The target was large ribosomal subunit protein eL38.

Target sequence: MSRKITFNLVLHNNICICLSFLGPPEMPRQITEIKEFLMTARRKDAKSVKIKKNSDNVKFKVRCSKYLYTLVIQDKEKAEKLKQSLPPGLQVKELK

Starting antibody Fv, numbered sequentially along each chain: VH: QVQLVQSGAEVKKPGSSVKVSCKASGGTFDDYVFSWVRQAPGQGLEYLGYIVPEDGSTNYNEKFKGRVTITADKSTSTAYMELSSLRSEDTAVYYCAREPQDPTSPDYPVMVWGQGTMVTVSS VL: DVVMTQSPLSLPVTLGQPASISCRSSQSFPDEISGFFINWFQQRPGQSPRRLIYKASNRASGVPDRFSGSGSGTDFTLKISRVEAEDVGVYYCMQGLEDPDTFGQGTKLEIK

Predicted structure:
């Protein structure tokens, strides 16, 4: 069930508030998706992250060479905390 | 269903160029990565490069030292691979393939290959 | 370039028996992402390749559950639990983490 990196990301990135949002059965999956996205954003070939706020979610997209990885977050507070957890050297572009 | 249809077989002389087309049907053209792979007779698969039509990004295998150019035409949903300064060693079947550019997409498990284009380089 | 080395290169198998193909990369990937970019392809005689496995262990669409992939780090494995006649062909591993994508040499599976 638990992945070591998932728990570290939750604690490190102040995502703990969002654990109650997911509920127990869904908590490991959402944390794993966020962990995988952050690991992807840390790749040496990651170039930029695009963030688009929609009416019912926020989408994060990171370009790594030929691949564009997407993470969809429904909770806008959780999305803002995730934005602050992005690698400091990564170019962030917020879309309208 | 989704198909990649490639242009027909070609016979070329050394030193010339060939441009193979790969027309995609189904899906939104900009959502995919188009890759080119070749296979010499009796040999394994060799990656040539890719294009991402959404932003025009390309990357090429350095083994070809600038002889390969990959392009895309969004208006016709067609990807192209051009190989210049042909040598007899370039005789191969050339394949295009496409996959969603987002590996987290629910459609990512679907990868489609063209039928292949035989290019024969003979002196 | 990352070199992918397959073993064996020729694999004769009795119908109904299991088969296993290994693939080793020349570069170690971080454990957290090592399998993320490993693909396995099947090429039946006279046909285009098709993807069997993506992300080291996920079956692609339409692939029978007798095919499975595993591994991490530098070592990856494709397994067929029960070989059928339609499984004859050449199998390739591929890495997609470091440009350019690179394939293993291929493993020719045939029925003995």

All structures and binding outcomes described here were predicted by computation, and none was measured in an experiment.

## Variant 1: VH 50 and 102

With aspartate in place of VH Tyr50 and phenylalanine in place of VH Asp102, predicted affinity fell sharply. In the starting design, Tyr50 in CDR-H2 lay against target Lys66, while Asp102 in CDR-H3 touched target Leu68 and hydrogen-bonded to target Thr70. The variant could not be placed reliably on the target, so its contacts were unknown, and neither substitution could be blamed alone. The start remained the working design.

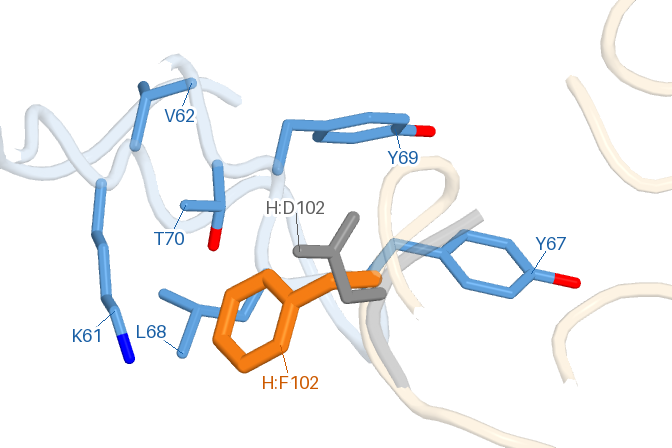
Phenylalanine (orange) in place of VH Asp102 (gray), laid onto the earlier pose, with target residues including Leu68, Tyr69 and Thr70 in blue. Dashes in these pictures mark polar contacts in a single prediction; the discussion ignores those that don't recur across predictions.

## Variant 2: VL 97

Phenylalanine in place of VL Leu97 sent computed binding up. The leucine, in CDR-L3, had only grazed target Arg43 and Asp45, whereas the phenylalanine hydrogen-bonded to Arg43 through its backbone. Leucine has the same backbone atoms, so the ring probably helped by positioning the loop. Elsewhere, VH Tyr50 gained a hydrogen bond to the backbone of target Lys66, and CDR-L1 added contacts with target Lys35 and Met39, although VH Asp55 lost its salt bridge to target Arg63. This became the working design.

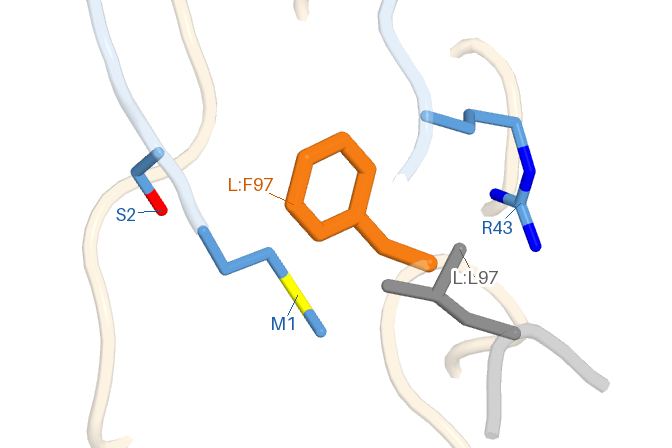
Phenylalanine in place of VL Leu97, with target Met1, Ser2 and Arg43.

## Variant 3: VH 101 and VL 97

Alanine in place of VH Gln101, together with leucine in place of VL Phe97, was inferior by the score. Alanine kept the main-chain hydrogen bond between CDR-H3 and target Leu68, but lost glutamine's packing against that residue and its hydrogen bond to target Arg63. The restored leucine gave up the bond to target Arg43. Undoing the previous gain would be expected to cost something by itself, so alanine's share was unclear. Neither substitution was kept.

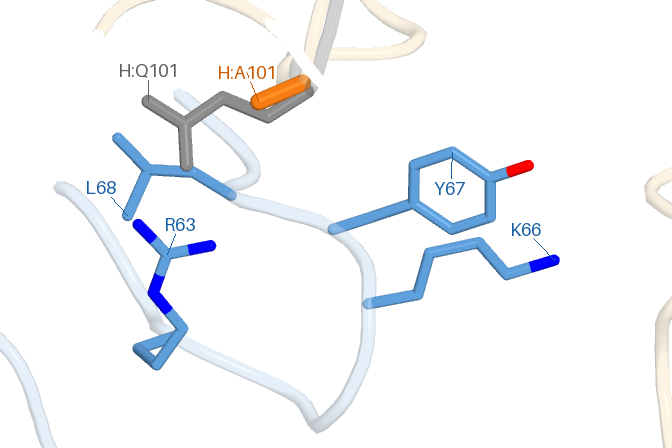
Alanine in place of VH Gln101, with target Arg63, Lys66, Tyr67 and Leu68.

## Variant 4: VL 36

Lysine went in place of VL Phe36, and predicted affinity rose. The CDR-L1 phenylalanine had rested against target Glu36 and Tyr69. Lysine still lay along Glu36, a helix residue, and added a salt bridge to it. That charge pairing plausibly outweighed the loss of the ring and of the contacts from VL Glu32 to target Lys35 and VL Ile33 to target Met39. A close approach of like charges, VL Asp99 and target Asp45, also disappeared. Lys36 joined Phe97 in the VL of the working design.

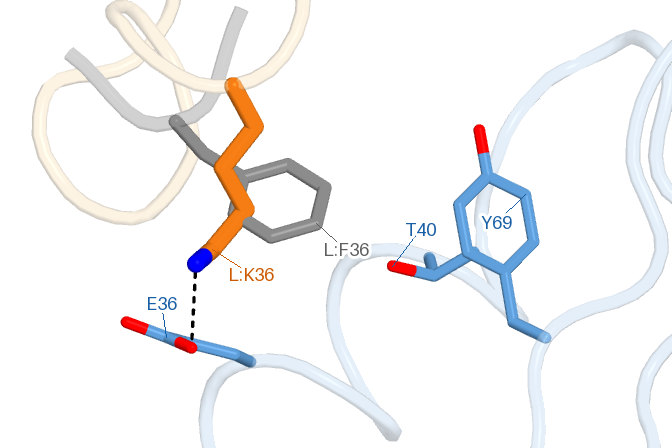
Lysine in place of VL Phe36, with target Glu36, Thr40 and Tyr69.

## Variant 5: VL 37

With glycine in place of VL Phe37, computed binding went down steeply. This CDR-L1 ring had leaned on target Arg43 and Tyr69, and glycine made no lasting contact. The hydrogen bonds from VH Tyr47 to target Lys66 and from VL Phe97 to target Arg43 also vanished. Removing the side chain probably left a gap and loosened the loop, and Phe37 was retained.

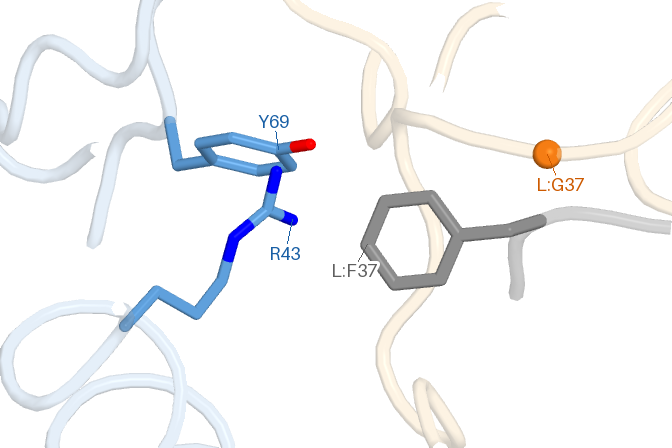
Glycine in place of VL Phe37, with target Arg43 and Tyr69.

## Variant 6: VH 102

Serine in place of VH Asp102 lowered predicted affinity. Aspartate had engaged both Leu68 and Thr70 on a target strand, but serine merely brushed Leu68. Although serine can form hydrogen bonds, it may have been too short to reach Thr70. Contacts from VL Ile33 to target Glu36 and VL Phe97 to target Arg43 were lost too. The working design stayed as it was.

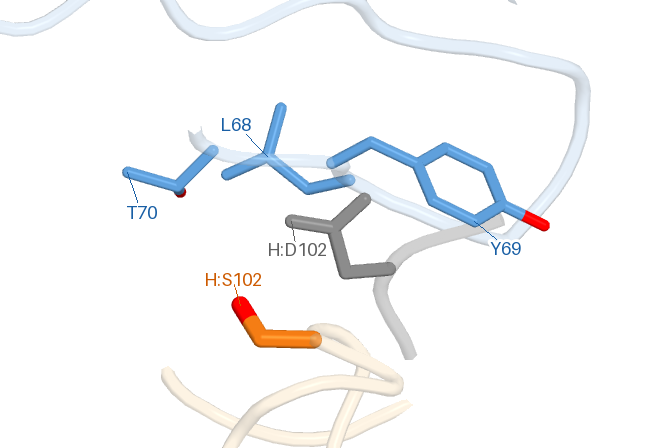
Serine in place of VH Asp102, with target Leu68, Tyr69 and Thr70.

## Variant 7: VL 33

The variant with threonine in place of VL Ile33 was inferior by the score. Isoleucine, in CDR-L1, had sat against target Glu36, while threonine made only a glancing contact with target Met39. Both side chains branch near the backbone, which suggested that isoleucine's greater nonpolar surface was what suited this helix. Ile33 was kept.

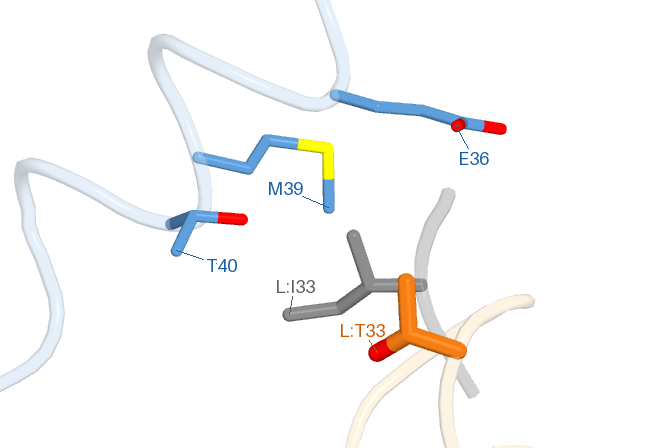
Threonine in place of VL Ile33, with target Glu36, Met39 and Thr40.

## Variant 8: VH 100 and 104

CDR-H3 received phenylalanine in place of VH Pro100 and tyrosine in place of VH Thr104, and computed binding went down. Position 100 only skimmed target Tyr67 with either residue. Threonine had scarcely reached target Thr70, whereas tyrosine hydrogen-bonded to target Thr40 and lay against target Tyr69. Meanwhile, VH Tyr50 lost its contact with target Ser65 and its bond to the backbone of target Lys66. The added bulk may have disturbed the fit at CDR-H2, but the effects of the two substitutions could not be separated. Both were dropped.

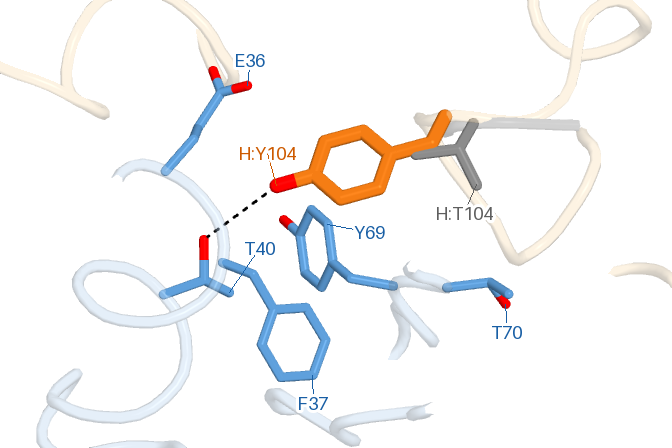
Tyrosine in place of VH Thr104, with target residues including Thr40, Tyr69 and Thr70.

## Variant 9: VH 101

Tryptophan in place of VH Gln101 caused a large fall in predicted affinity. Glutamine had hydrogen-bonded to target Arg63 and held target Leu68 through both packing and a main-chain bond. No dependable binding arrangement emerged for the variant. One inference was that the bulky ring could not fit where a slender polar side chain had approached the strand. Gln101 stayed.

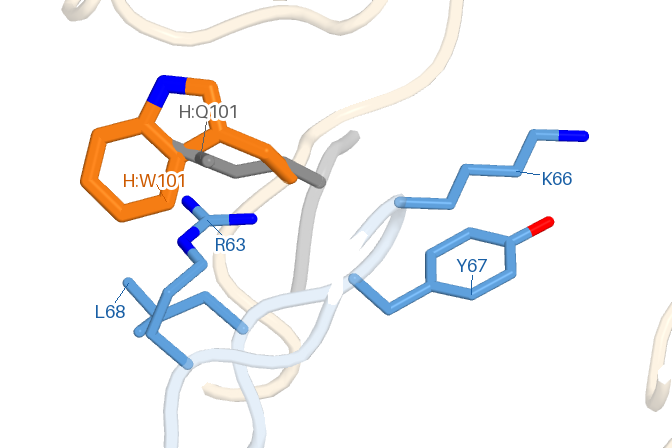
Tryptophan in place of VH Gln101, laid onto the earlier pose, with target Arg63, Lys66, Tyr67 and Leu68.

## Variant 10: VH 103

With glycine in place of VH Pro103, the design was inferior by the score. The CDR-H3 proline had nestled against target Tyr67 and Tyr69. Glycine traded that packing for a main-chain hydrogen bond with target Leu68, and neighbouring VH Asp102 stopped packing against Leu68. The new bond apparently did not make up for less nonpolar contact and a more flexible loop. The substitution was not carried forward.

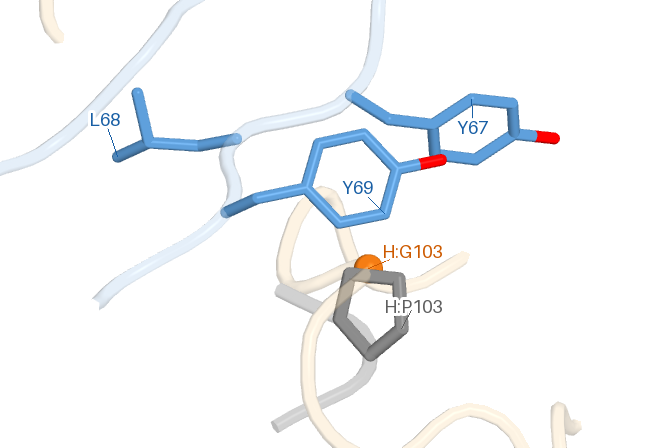
Glycine in place of VH Pro103, with target Tyr67, Leu68 and Tyr69.

## Variant 11: VH 108

Tryptophan in place of VH Tyr108 left computed binding about level. Both CDR-H3 rings lay against target Tyr67, but only tyrosine hydrogen-bonded to it. Either that bond mattered little, or new contacts from VH Val33 to target Tyr67 and VL Glu32 to target Lys35 offset its loss. The working design kept Tyr108.

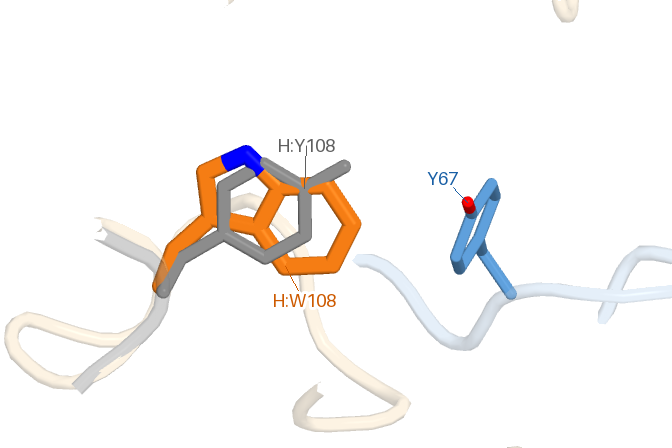
Tryptophan in place of VH Tyr108 beside target Tyr67, with the old binder laid onto the new pose.

## Variant 12: VL 36

When tyrosine stood in place of VL Lys36, predicted affinity fell. The packing and salt bridge with target Glu36 were gone, and tyrosine found no stable partner. The binder also shifted, forming salt bridges to target Arg43, Lys50 and Arg63 while VH Tyr47 released target Lys66 and VH Glu99 released target Tyr67. As in variant 4, a positive charge seemed to suit this position better than an aromatic ring. Lys36 was retained.

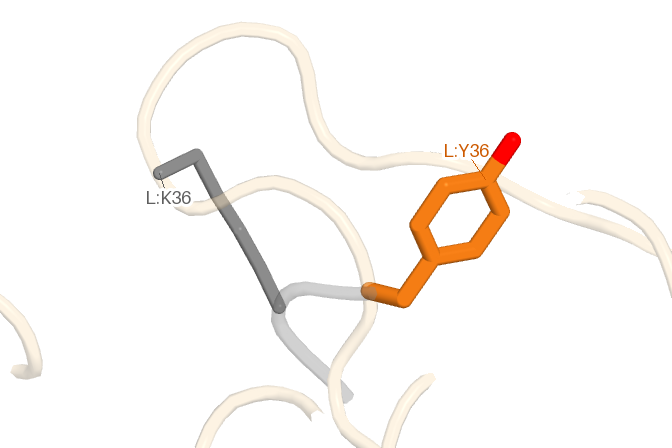
Tyrosine in place of VL Lys36, with the old binder laid onto the new pose.

## Variant 13: VH 102

Alanine in place of VH Asp102 brought computed binding down. Like serine, alanine made only faint contact with target Leu68 and no bond to target Thr70. The same VL contacts were lost as with serine, along with the bond from VH Tyr47 to target Lys66. Together, these variants suggested that aspartate's carboxylate helped seat the loop on the strand. Asp102 remained.

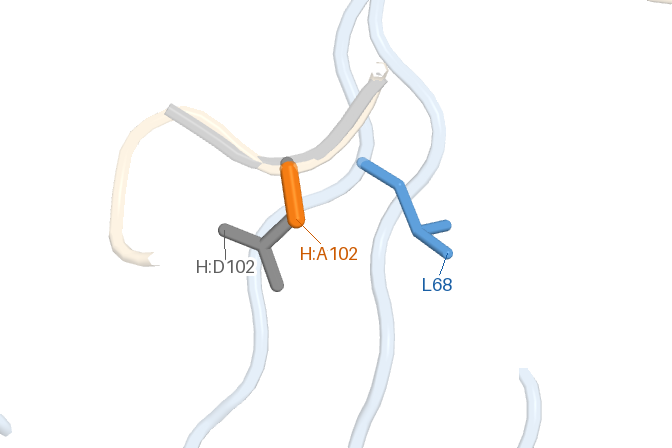
Alanine in place of VH Asp102 beside target Leu68, with the old binder laid onto the new pose.

## Variant 14: VL 37

Leucine in place of VL Phe37 proved inferior by the score. Leucine settled against target Tyr67 instead of Arg43 and Tyr69. VL Phe97 picked up packing against target Arg43, but VL Lys36 lost its salt bridge to target Glu36. The penalty was smaller than with glycine, suggesting that an aliphatic side chain could do part of the ring's job. The working design was unchanged.

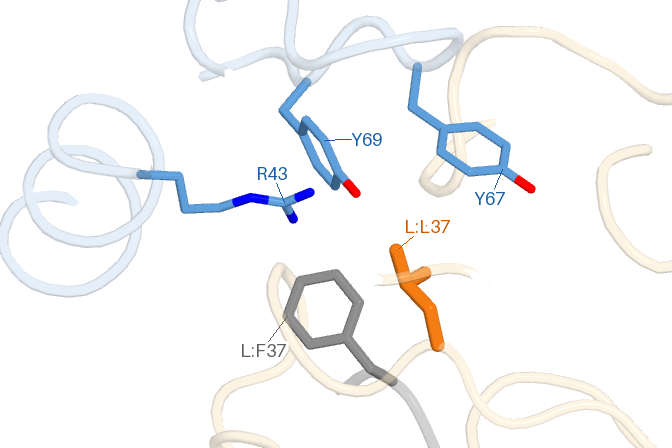
Leucine in place of VL Phe37, with target Arg43, Tyr67 and Tyr69.

## Variant 15: VL 33

With asparagine in place of VL Ile33, predicted affinity fell. Isoleucine's packing against target Glu36 gave way to marginal contact with target Glu36 and Met39, and VL Phe97 lost its bond to target Arg43. Like threonine, this polar residue seemed a poor replacement for a hydrocarbon side chain against the helix. It was not adopted.

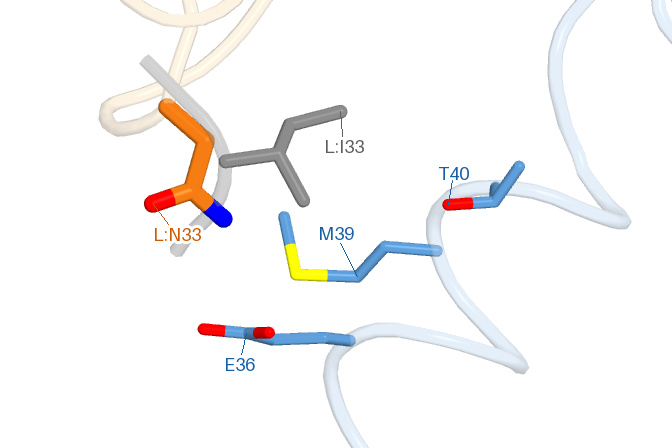
Asparagine in place of VL Ile33, with target Glu36, Met39 and Thr40.

## Variant 16: VH 99 and 103

Leucine in place of VH Glu99, combined with isoleucine in place of VH Pro103, sent computed binding up. Glu99 in CDR-H3 had formed a salt bridge with target Lys66 and had both touched and hydrogen-bonded to target Tyr67; leucine held no consistent contact. Isoleucine preserved proline's packing against target Tyr67 and Tyr69 and added a main-chain hydrogen bond with target Leu68. VH Thr104 gained contact with target Tyr69 and the VL Gly96 backbone bonded to target Tyr67, while VH Tyr47 and Tyr50 lost their hydrogen bonds to target Lys66.

Isoleucine thus combined the packing seen with proline and the bond seen with glycine, perhaps because it has both a nonpolar side chain and the backbone NH that proline lacks. Neither substitution was tried alone, however, so the gain belonged to the pair. Both were kept.

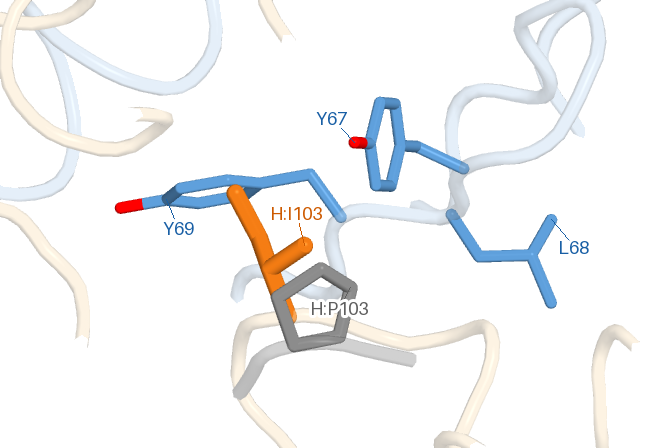
Isoleucine in place of VH Pro103, with target Tyr67, Leu68 and Tyr69.

## The final design

Variant 16 was the best overall, carrying VH Leu99 and Ile103 with VL Lys36 and Phe97. It was far superior to the start by the score, and its interface was predicted with confidence.

Final sequence: VH: QVQLVQSGAEVKKPGSSVKVSCKASGGTFDDYVFSWVRQAPGQGLEYLGYIVPEDGSTNYNEKFKGRVTITADKSTSTAYMELSSLRSEDTAVYYCARLPQDITSPDYPVMVWGQGTMVTVSS VL: DVVMTQSPLSLPVTLGQPASISCRSSQSFPDEISGKFINWFQQRPGQSPRRLIYKASNRASGVPDRFSGSGSGTDFTLKISRVEAEDVGVYYCMQGFEDPDTFGQGTKLEIK

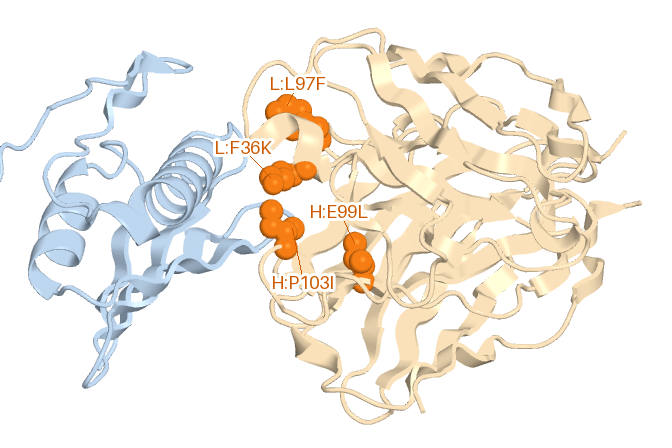
The whole final complex, with the target pale blue, the binder pale orange and side chains that differ from the start as orange spheres.

## What the predictions favored

The predictions favored a CDR-H3 that ran along target Tyr67 to Thr70 and paired its backbone with target Leu68. The preferred side chains were a slender, polar glutamine at VH 101 for target Arg63, an aspartate at VH 102 for target Thr70, and a nonpolar residue at VH 103 for the two target tyrosines. Isoleucine did best there, though only tested alongside VH Leu99. VH 108 accepted either tyrosine or tryptophan. Salt bridges from VH Glu54 to target Arg63 and VL Asp101 to target Lys66 appeared in both the starting and final models, but were never tested by substitution.

In VL, the predictions favored nonpolar isoleucine at 33 against the target helix, positively charged lysine at 36 opposite target Glu36, an aromatic ring at 37 near the target tyrosines, and phenylalanine at 97, whose backbone bonded to target Arg43.

They argued against glycine at VH 103 or VL 37, leucine at VL 37, small polar residues at VL 33, aromatic rings at VL 36, shorter side chains at VH 102 and tryptophan at VH 101. Two pairs were also disfavored: aspartate at VH 50 with phenylalanine at VH 102, and large rings at VH 100 and 104 together.